# Side-chain swaps in a minibinder against prefoldin subunit 2

The target was prefoldin subunit 2 from Nephilidae.

Target sequence: MSEPTAQGKKFFQHSRQEIMKKFEKLRQSQRRLYADLANLEIQLQEHREVIRTLKSCNPSQKCFHSLSDILMGRNVQDMFPILLKEKDTLEKRLENLRKRIDEKSREVQDFQSTYNIRVISEQQT

Starting binder sequence: SPPLSAALFFFLRNDIIFVFPLTDDIDEEIRQTRAALAVVERRHAELVRAAAEAGGDDPELARQIRATAQFIRNLRQLLAELEEERRRQ

Co-folded model of the target and the binder:
């Protein structure tokens, strides 16, 4: 156990248990952000595939979309602006999420350096 | 290449898209809509079963259950409209 910090911190001592608990909360937050990223990447790829496939469909074919009113007659041509808007929204959310992940990763690394924490899973390869 | 004209399903994470086959035959439209409804009903039942086995706390399964339930309602409404249209022919 290293000594309490000598750098004049306002709070003089934290137990090693409190430090590791706080670190685990940071890691949990990091894991959630990566899970959100994976989900957004899947949604974005799905939209790209739908858009590509619909480009090869007859534009007059009727289409139904569960998030829109199915009672309104729609065709493939009408679906494109809806899907493109959804894709743009997903791309913006993905960019924002990547920034948050970068910030969280730096926060985790800074915490590890400050308290000299070694992550057991990093022993792999 | 020629445009596709067959029925297509897209089961997305938050959405279902169904592309209806190009046809002038109301009986064929009704048949295809019933087939689509059966597919989505089967998917919904599978999702409900999976959620029960997971203890009911999986937010991804809950979202998919809601999406398939909404799509079932929409397909039932479409089917009712098609059947009314056929009676008027």
């Amino acid at each position: 156990m290293s000594e309490p910090t000598a750098q004049g911190k306002k709070f003089f001592q934290h137990s090693r248990q409190e430090i590791m608990k706080k670190f685990e909360k940071l890691r949990q937050s990091q894991r959630r952000l990566y899970a959100d990223l994976a989900n957004l990447e899947i949604q974005l790829q799905e939209h790209r595939e739908v858009i590509r496939t619909l480009k090869s469909c007859n534009p007059s074919q009727k289409c139904f979309h569960s998030l829109s009113d199915i009672l309104m007659g729609r065709n493939v041509q009408d679906m494109f602006p809806i899907l493109l808007k959804e894709k743009d929204t997903l791309e913006k959310r993905l960019e924002n999420l990547r920034k948050r992940i970068d910030e969280k990763s730096r926060e985790v690394q800074d915490f590890q350096s400050t308290y000299n924490i070694r992550v057991i899973s990093e022993q792999q390869t | 290449s020629p445009p596709l004209s067959a029925a297509l399903f897209f089961f997305l994470r938050n959405d279902i898209i169904f592309v209806f086959p190009l046809t002038d035959d109301i009986d064929e439209e009704i048949r295809q809509t019933r087939a689509a409804l059966a597919v989505v009903e089967r998917r919904h039942a599978e999702l409900v079963r999976a959620a029960a086995e997971a203890g009911g706390d999986d937010p991804e399964l809950a979202r998919q259950i809601r999406a398939t339930a909404q799509f079932i309602r929409n397909l039932r409404q479409l089917l009712a409209e098609l059947e009314e249209e056929r009676r008027r022919q």

Every structure here was computed, and every statement about binding is a prediction drawn from a modelled interface rather than a measurement.

## The binder's second helix and N-terminal loop

Under the Q77G variant, the predicted interaction with the target was essentially unaffected. Gln77, on the binder's second helix, had rested against target Leu71, whereas glycine kept no lasting contact. Losing a whole side chain at so little cost suggested that this contact contributed little. The starting sequence remained the working design.

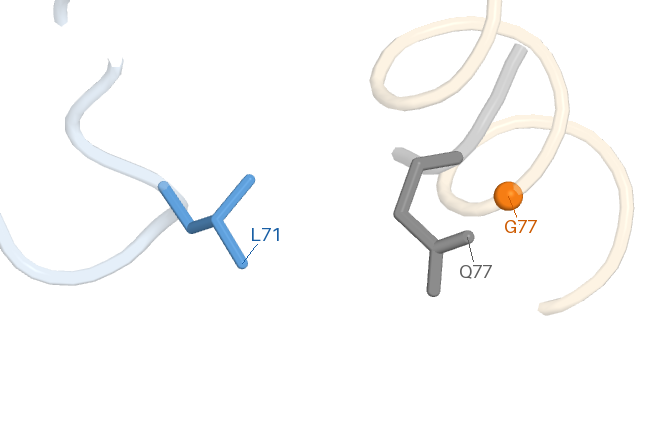
The Q77G swap beside target Leu71, with the old side chain in gray, the new residue in orange and the target in blue. These views use one predicted model apiece and draw its polar contacts as dashes; the text follows the consensus of the predictions, so the two can differ.

Grafting L4F onto the working design left its modelled grip on the target about the same. In the binder's N-terminal loop, Leu4 had touched target Cys57 and formed backbone hydrogen bonds with target Ser56 and Asn58. Phe4 held none of these steadily, and binder Ala6 also lost its backbone hydrogen bond to target Gln61. These attachments appeared dispensable, but the swap brought no gain and was not kept.

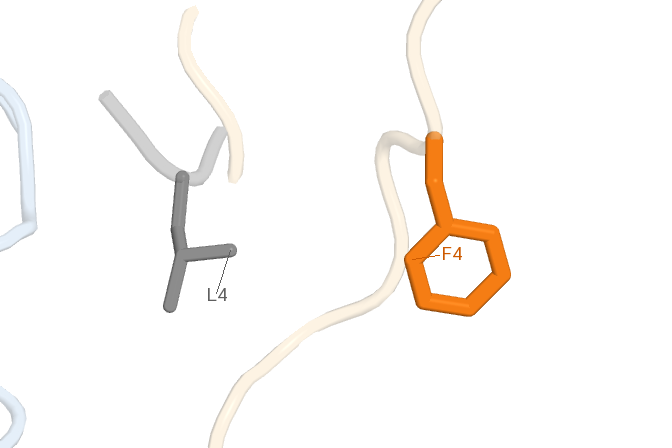
The L4F swap, with the old binder laid onto the new pose and no target residue close enough to draw.

The S5I variant underperformed the working design in the predictions. Ser5, in the same loop, had made a hydrogen bond through its backbone to target Gln61. With isoleucine there, the binder could not be placed on the target with confidence, so there were no new contacts to compare. A bulky, branched residue may have suited the loop less well than a small polar one, though this was only a guess. Ser5 stayed.

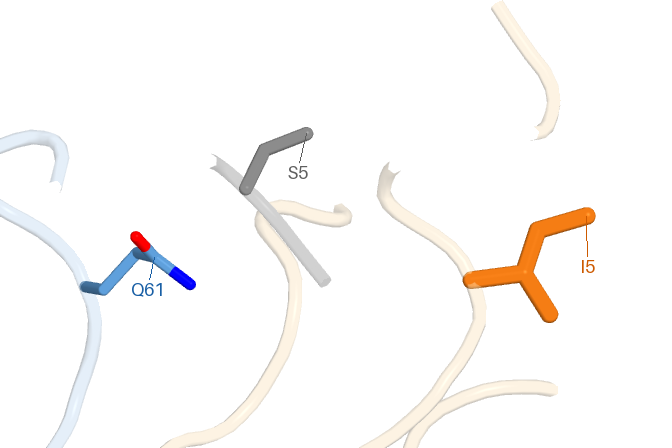
The S5I swap near target Gln61, with the variant laid onto the earlier design's pose.

## The binder's strands and the turn between them

Upon F18V, the complex was predicted to form far more readily. Phe18, in the binder's second strand, had paired its backbone with that of target Phe64, itself in a strand. Val18 kept this pairing and added side-chain packing against Phe64, while binder Ala6 lost its hydrogen bond to target Gln61. Valine is compact and branches at the beta carbon, a shape that favours strands, so it plausibly both steadied the pairing and fitted better beside the target's ring. F18V entered the working design.

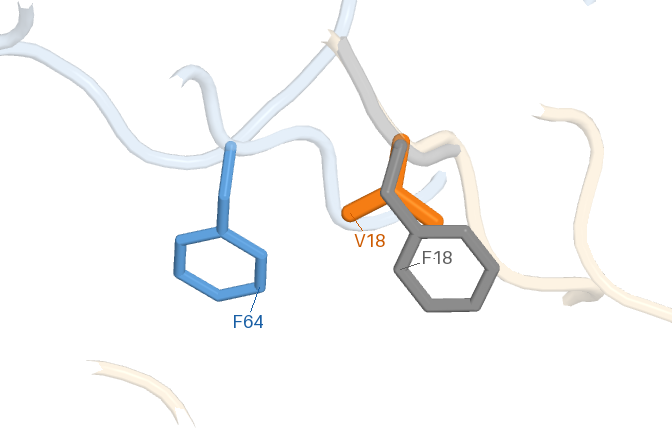
The F18V swap beside target Phe64.

Incorporating R13T boosted the predicted affinity. From the turn between the binder's strands, Arg13 had reached along a target helix, hydrogen bonding to Asn39 and lying against Ile42 and Gln43, while its backbone bonded to Glu46. Thr13 gave up Asn39 and Ile42, kept the other contacts, and added a side-chain hydrogen bond to Glu46. A short hydroxyl meeting a nearby carboxylate may have been worth more than the distant contacts of a long, flexible arginine. R13T was carried forward alongside F18V.

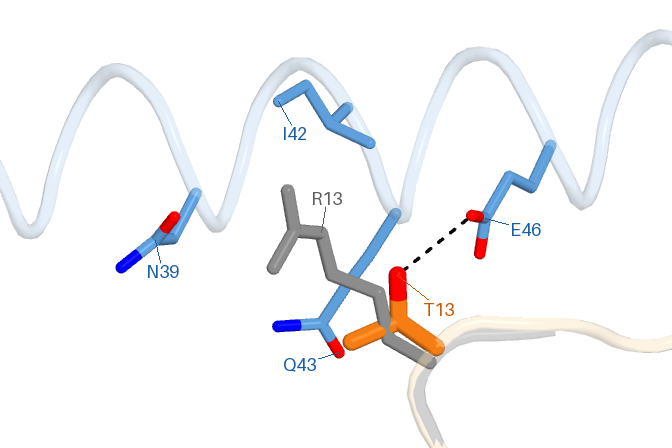
The R13T swap with target Asn39, Ile42, Gln43 and Glu46.

With L12A in place, the target was expected to be held far more weakly. Leu12, in the binder's first strand, had covered target Glu46 and Val50. Ala12 made only a backbone hydrogen bond to Glu46, of the kind that binder Thr13 now lost. Binder Phe9 replaced Phe10 against target Val50 and Thr53, and binder Phe11 met target His47. The strand appeared to have slipped by a residue, as though the bulk of leucine had been holding it in register. Leu12 was retained.

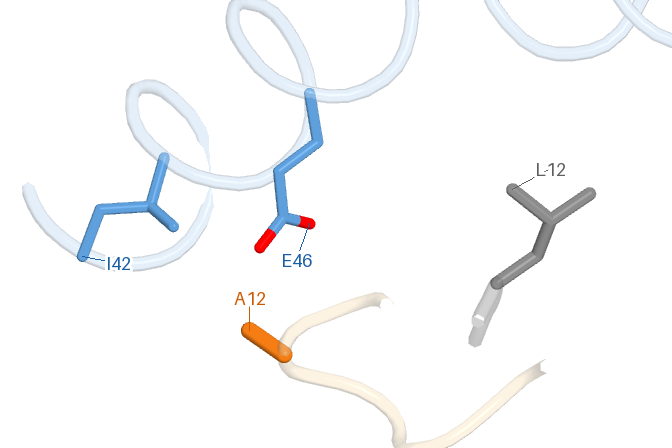
The L12A swap with target Ile42 and Glu46, the old binder laid onto the new pose.

Under the L12I variant, the modelled interaction was about as favourable as before. Ile12 still leaned on target Glu46 but no longer on Val50. On the binder's second helix, Asn74 and Leu78 picked up target Leu71, while Gln77 let go of target Ile70. Binder Phe10 kept its partners, which suggested that an aliphatic side chain of leucine's size was enough to keep the strand seated. The working design was left unchanged.

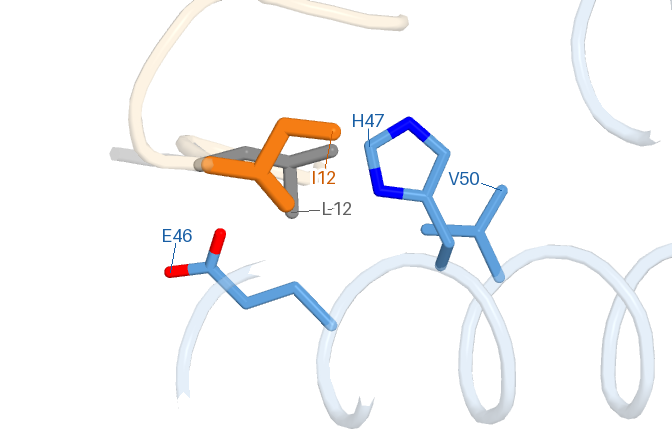
The L12I swap with target Glu46, His47 and Val50.

## Along the target's strand and its flanking loops

Grafting L22D onto the working design loosened its predicted grip. Leu22, in the loop after the binder's second strand, had nestled against target Ser60 and Gln61. Asp22 still touched Gln61 and made a hydrogen bond to Ser60. That bond probably failed to repay the loss of nonpolar surface and the cost of drawing a carboxylate partly out of water. The swap was dropped.

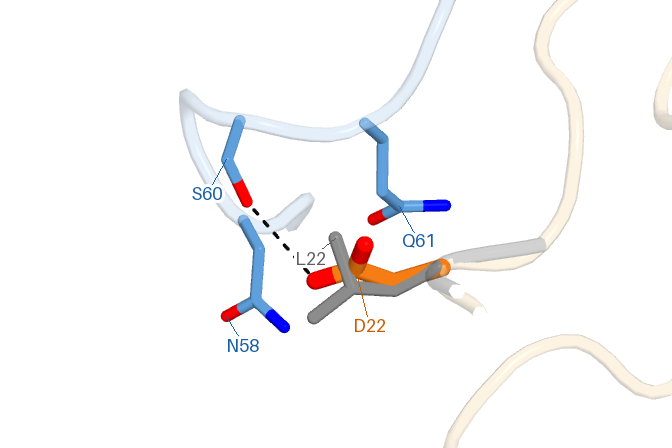
The L22D swap with target Asn58, Ser60 and Gln61.

The V18E variant fell far short of the working design in predicted binding. Val18 had provided both backbone pairing and side-chain contact with target Phe64, and the glutamate version yielded no reliable arrangement of the complex. The explanation therefore rested on general chemistry: glutamate favours strands less than valine does, and its charge would probably sit poorly against an aromatic face. Val18 stayed.

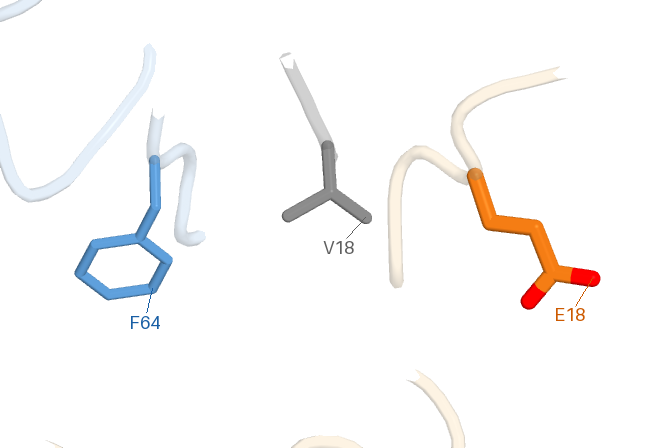
The V18E swap beside target Phe64, with the variant laid onto the earlier design's pose.

Upon E29R, the complex was predicted to form less readily. Glu29, on the binder's first helix, had only grazed target Lys62, and Arg29 did the same. Binder Ile17 gained target Met79 and binder Asn74 gained target Leu71, but binder Val18 and Gln77 lost their packing with target Phe64 and Ile70, respectively. Charges act over a distance, so putting a positive residue near the lysine could have hurt even without firm contact. Glu29 was kept.

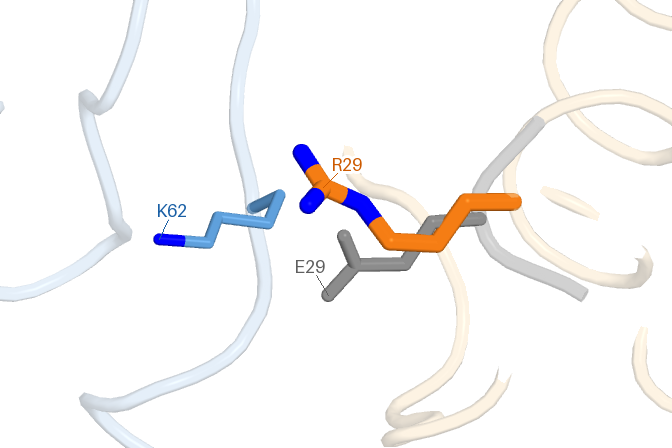
The E29R swap near target Lys62.

Incorporating F71Y reduced the computed affinity. Phe71, on the binder's second helix, had lain across target Phe64, His65 and Ser66. Tyr71 traded this packing for a hydrogen bond to the backbone of Phe64. Binder Val18 also stopped packing against Phe64, and binder Gln77 left target Ile70. Satisfying the added hydroxyl seemed to have disturbed a nonpolar cluster that was worth more than the new bond. The working design kept Phe71.

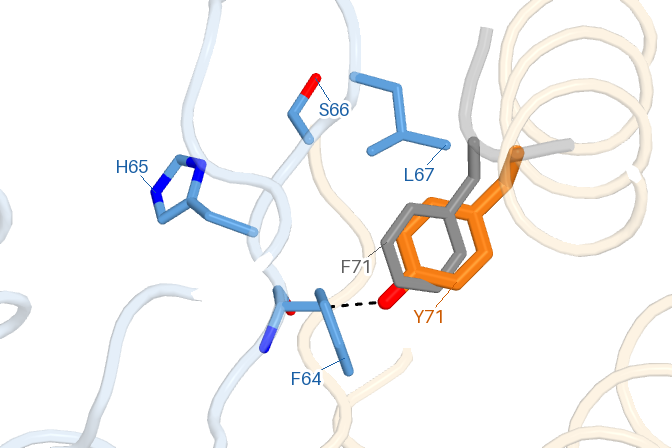
The F71Y swap with target Phe64, His65, Ser66 and Leu67.

With N74T in place, the target was expected to be held about equally tightly. Asn74, a turn further along the same helix, had hydrogen bonded to the backbone of target His65 and Ser68 and touched target Ile70. Thr74 merely brushed target His65, Ser66 and Ser68. The asparagine's bonds may have offered little over those the same groups could make with water. The swap was not carried forward.

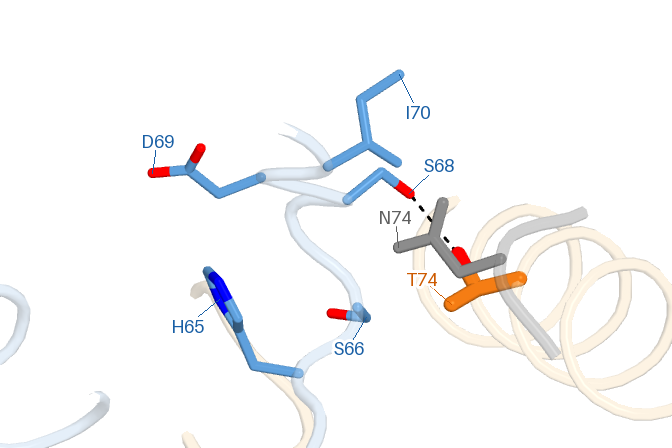
The N74T swap with target His65, Ser66, Ser68, Asp69 and Ile70.

Under the F20V variant, interaction with the target was strongly disfavoured in the predictions. Phe20, just beyond the binder's second strand, had made backbone hydrogen bonds to target Gln61 and Lys62 and pressed against Lys62 and Phe64. Val20 kept all of these, and binder Leu4 and Ile17 even gained target Gln61 and Val50, respectively. The contacts did not explain the loss. Valine may have been too short to fill the space well despite touching the same neighbours. The swap was set aside.

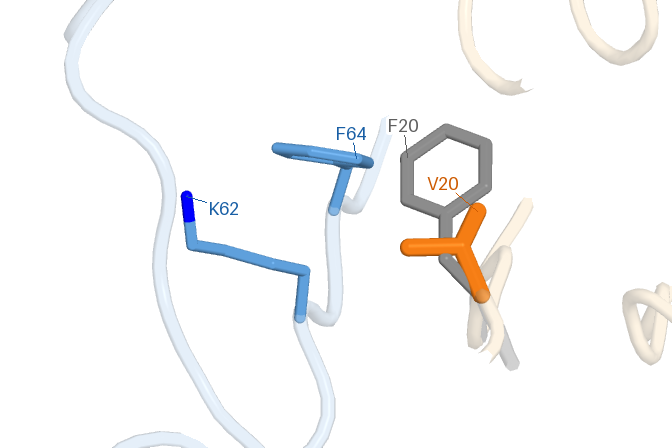
The F20V swap with target Lys62 and Phe64.

Grafting F20L onto the working design improved its predicted grip. Leu20 likewise preserved the backbone bonds to target Gln61 and Lys62 and the packing against Lys62 and Phe64. Binder Ile17, Glu29 and Phe71 gained contact with target Val50, Lys62 and Leu71, respectively, while binder Gln77 lost target Ile70. Since phenylalanine, valine and leucine all had the same partners here, shape was the likely difference: leucine reaches further than valine without the bulk of a rigid ring. F20L joined F18V and R13T in the working design.

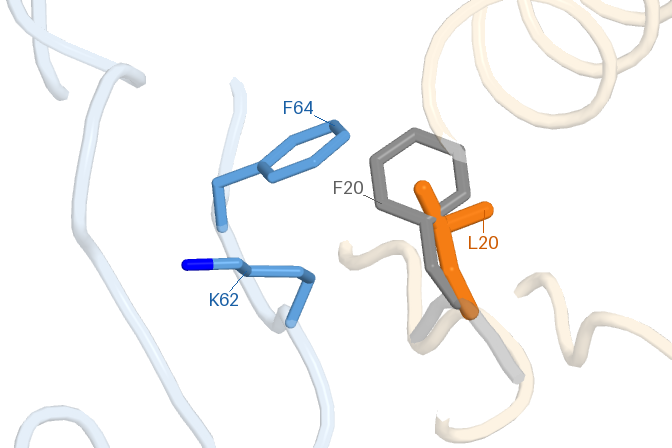
The F20L swap with target Lys62 and Phe64.

The V18L variant underperformed the working design by a wide margin in the predictions. Leu18 kept valine's backbone pairing and packing with target Phe64, so its own contacts gave no explanation. Elsewhere, binder Phe71 lost target Leu71, binder Asn74 lost its bond to the backbone of target Ser68, and binder Glu29 exchanged packing against target Lys62 for a salt bridge. Taken with the phenylalanine and glutamate results, this suggested that position 18 needed a compact, beta-branched shape as well as nonpolar character. Val18 was retained.

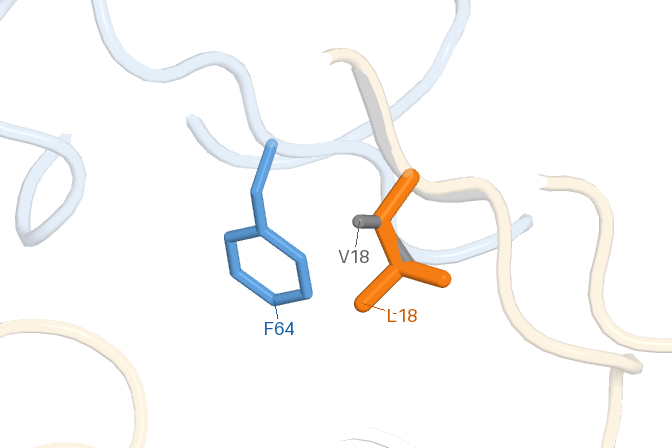
The V18L swap beside target Phe64.

## The target's helix and the edges of the interface

Upon L12H, the complex was predicted to form far less readily. Where Leu12 had covered target Glu46 and Val50, His12 hydrogen bonded to target Asn39 and Glu46 and lay against Ile42, Gln43 and Glu46. Its backbone also took over the bond to Glu46 from binder Thr13. Binder Phe9 again displaced Phe10 on target Val50 and Thr53, and binder Phe11 met Glu46. This resembled the slip seen with alanine, and the new polar contacts apparently could not make up for it. Leu12 stayed.

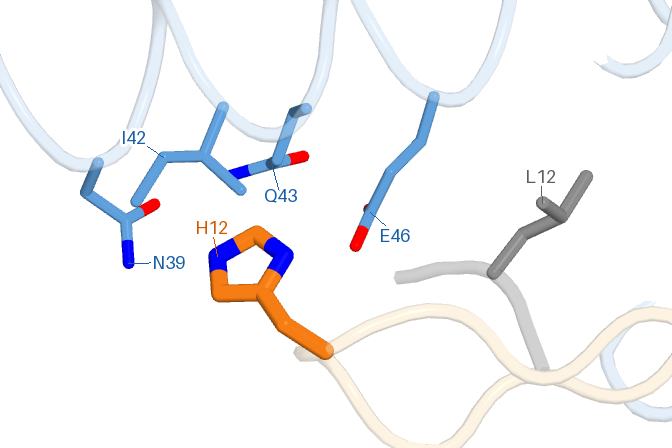
The L12H swap with target Asn39, Ile42, Gln43 and Glu46, the old binder laid onto the new pose.

Incorporating L82M lowered the predicted affinity. Leu82, toward the end of the binder's second helix, had sat against target Met72, whereas Met82 found no persistent partner. Binder Phe71 and Leu75 both lost target Leu71, and binder Val18 lost its packing against target Phe64. The more flexible methionine may have anchored this end of the helix less well, with effects that spread along the interface. The swap was not kept.

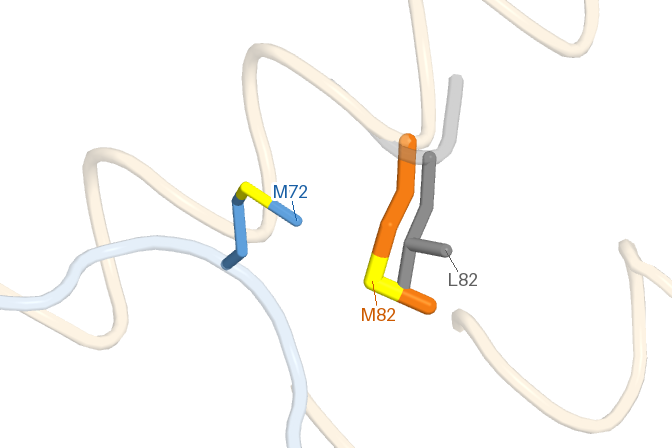
The L82M swap near target Met72.

With S1R in place, the target was expected to be held about as tightly as before. Ser1, at the binder's N-terminus, had touched target Ser56. Arg1 kept that contact and added a hydrogen bond to the backbone of target Lys55. A bond made by a flexible side chain at a chain end probably added little. The working design kept Ser1.

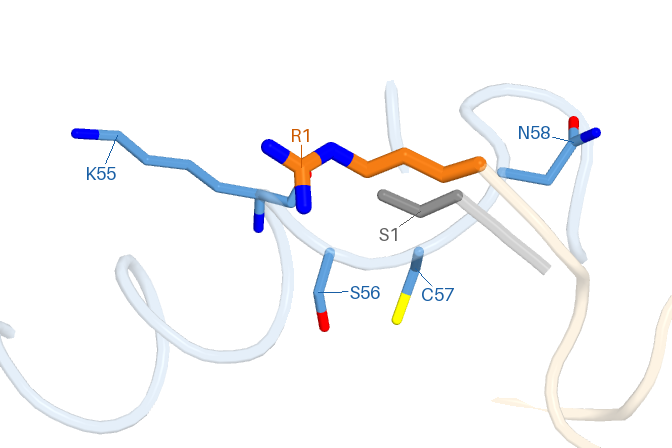
The S1R swap with target Lys55, Ser56, Cys57 and Asn58.

## The interface as a whole

The best design carried R13T, F18V and F20L. It was predicted to bind far better than the starting sequence, and its interface was modelled with confidence.

Final binder sequence: SPPLSAALFFFLTNDIIVVLPLTDDIDEEIRQTRAALAVVERRHAELVRAAAEAGGDDPELARQIRATAQFIRNLRQLLAELEEERRRQ

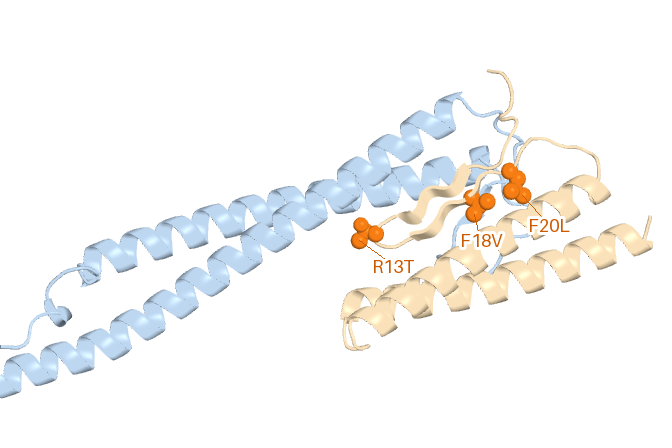
The whole final complex, with the target in pale blue, the binder in pale orange and the side chains that differ from the start as orange spheres.

The predictions favoured a binder that paired its backbone with target Ser66, Phe64 and Lys62 through positions 16, 18 and 20, and surrounded Phe64 with well-fitted nonpolar side chains. Binder position 18 did best with compact valine, and far worse with phenylalanine, leucine or glutamate. Position 20 preferred leucine to phenylalanine and fared poorly with valine, so two nearby sites touching the same target ring called for different shapes.

Against the target's helix, the predictions favoured leucine or isoleucine at binder position 12, with binder Phe10 resting on target Val50 and Thr53. Alanine and histidine at 12 both appeared to shift the strand. At position 13, a threonine bonding to target Glu46 was preferred to arginine. Elsewhere on the binder, the models favoured keeping Leu22, Phe71 and Leu82 for their packing, and avoiding isoleucine at position 5 and arginine at position 29, near target Lys62.

The swaps tried at binder positions 1, 4, 74 and 77 made little predicted difference. New hydrogen bonds did not help when they displaced nonpolar packing, as at positions 12, 22 and 71. The predictions mainly favoured side chains whose size and shape preserved that packing.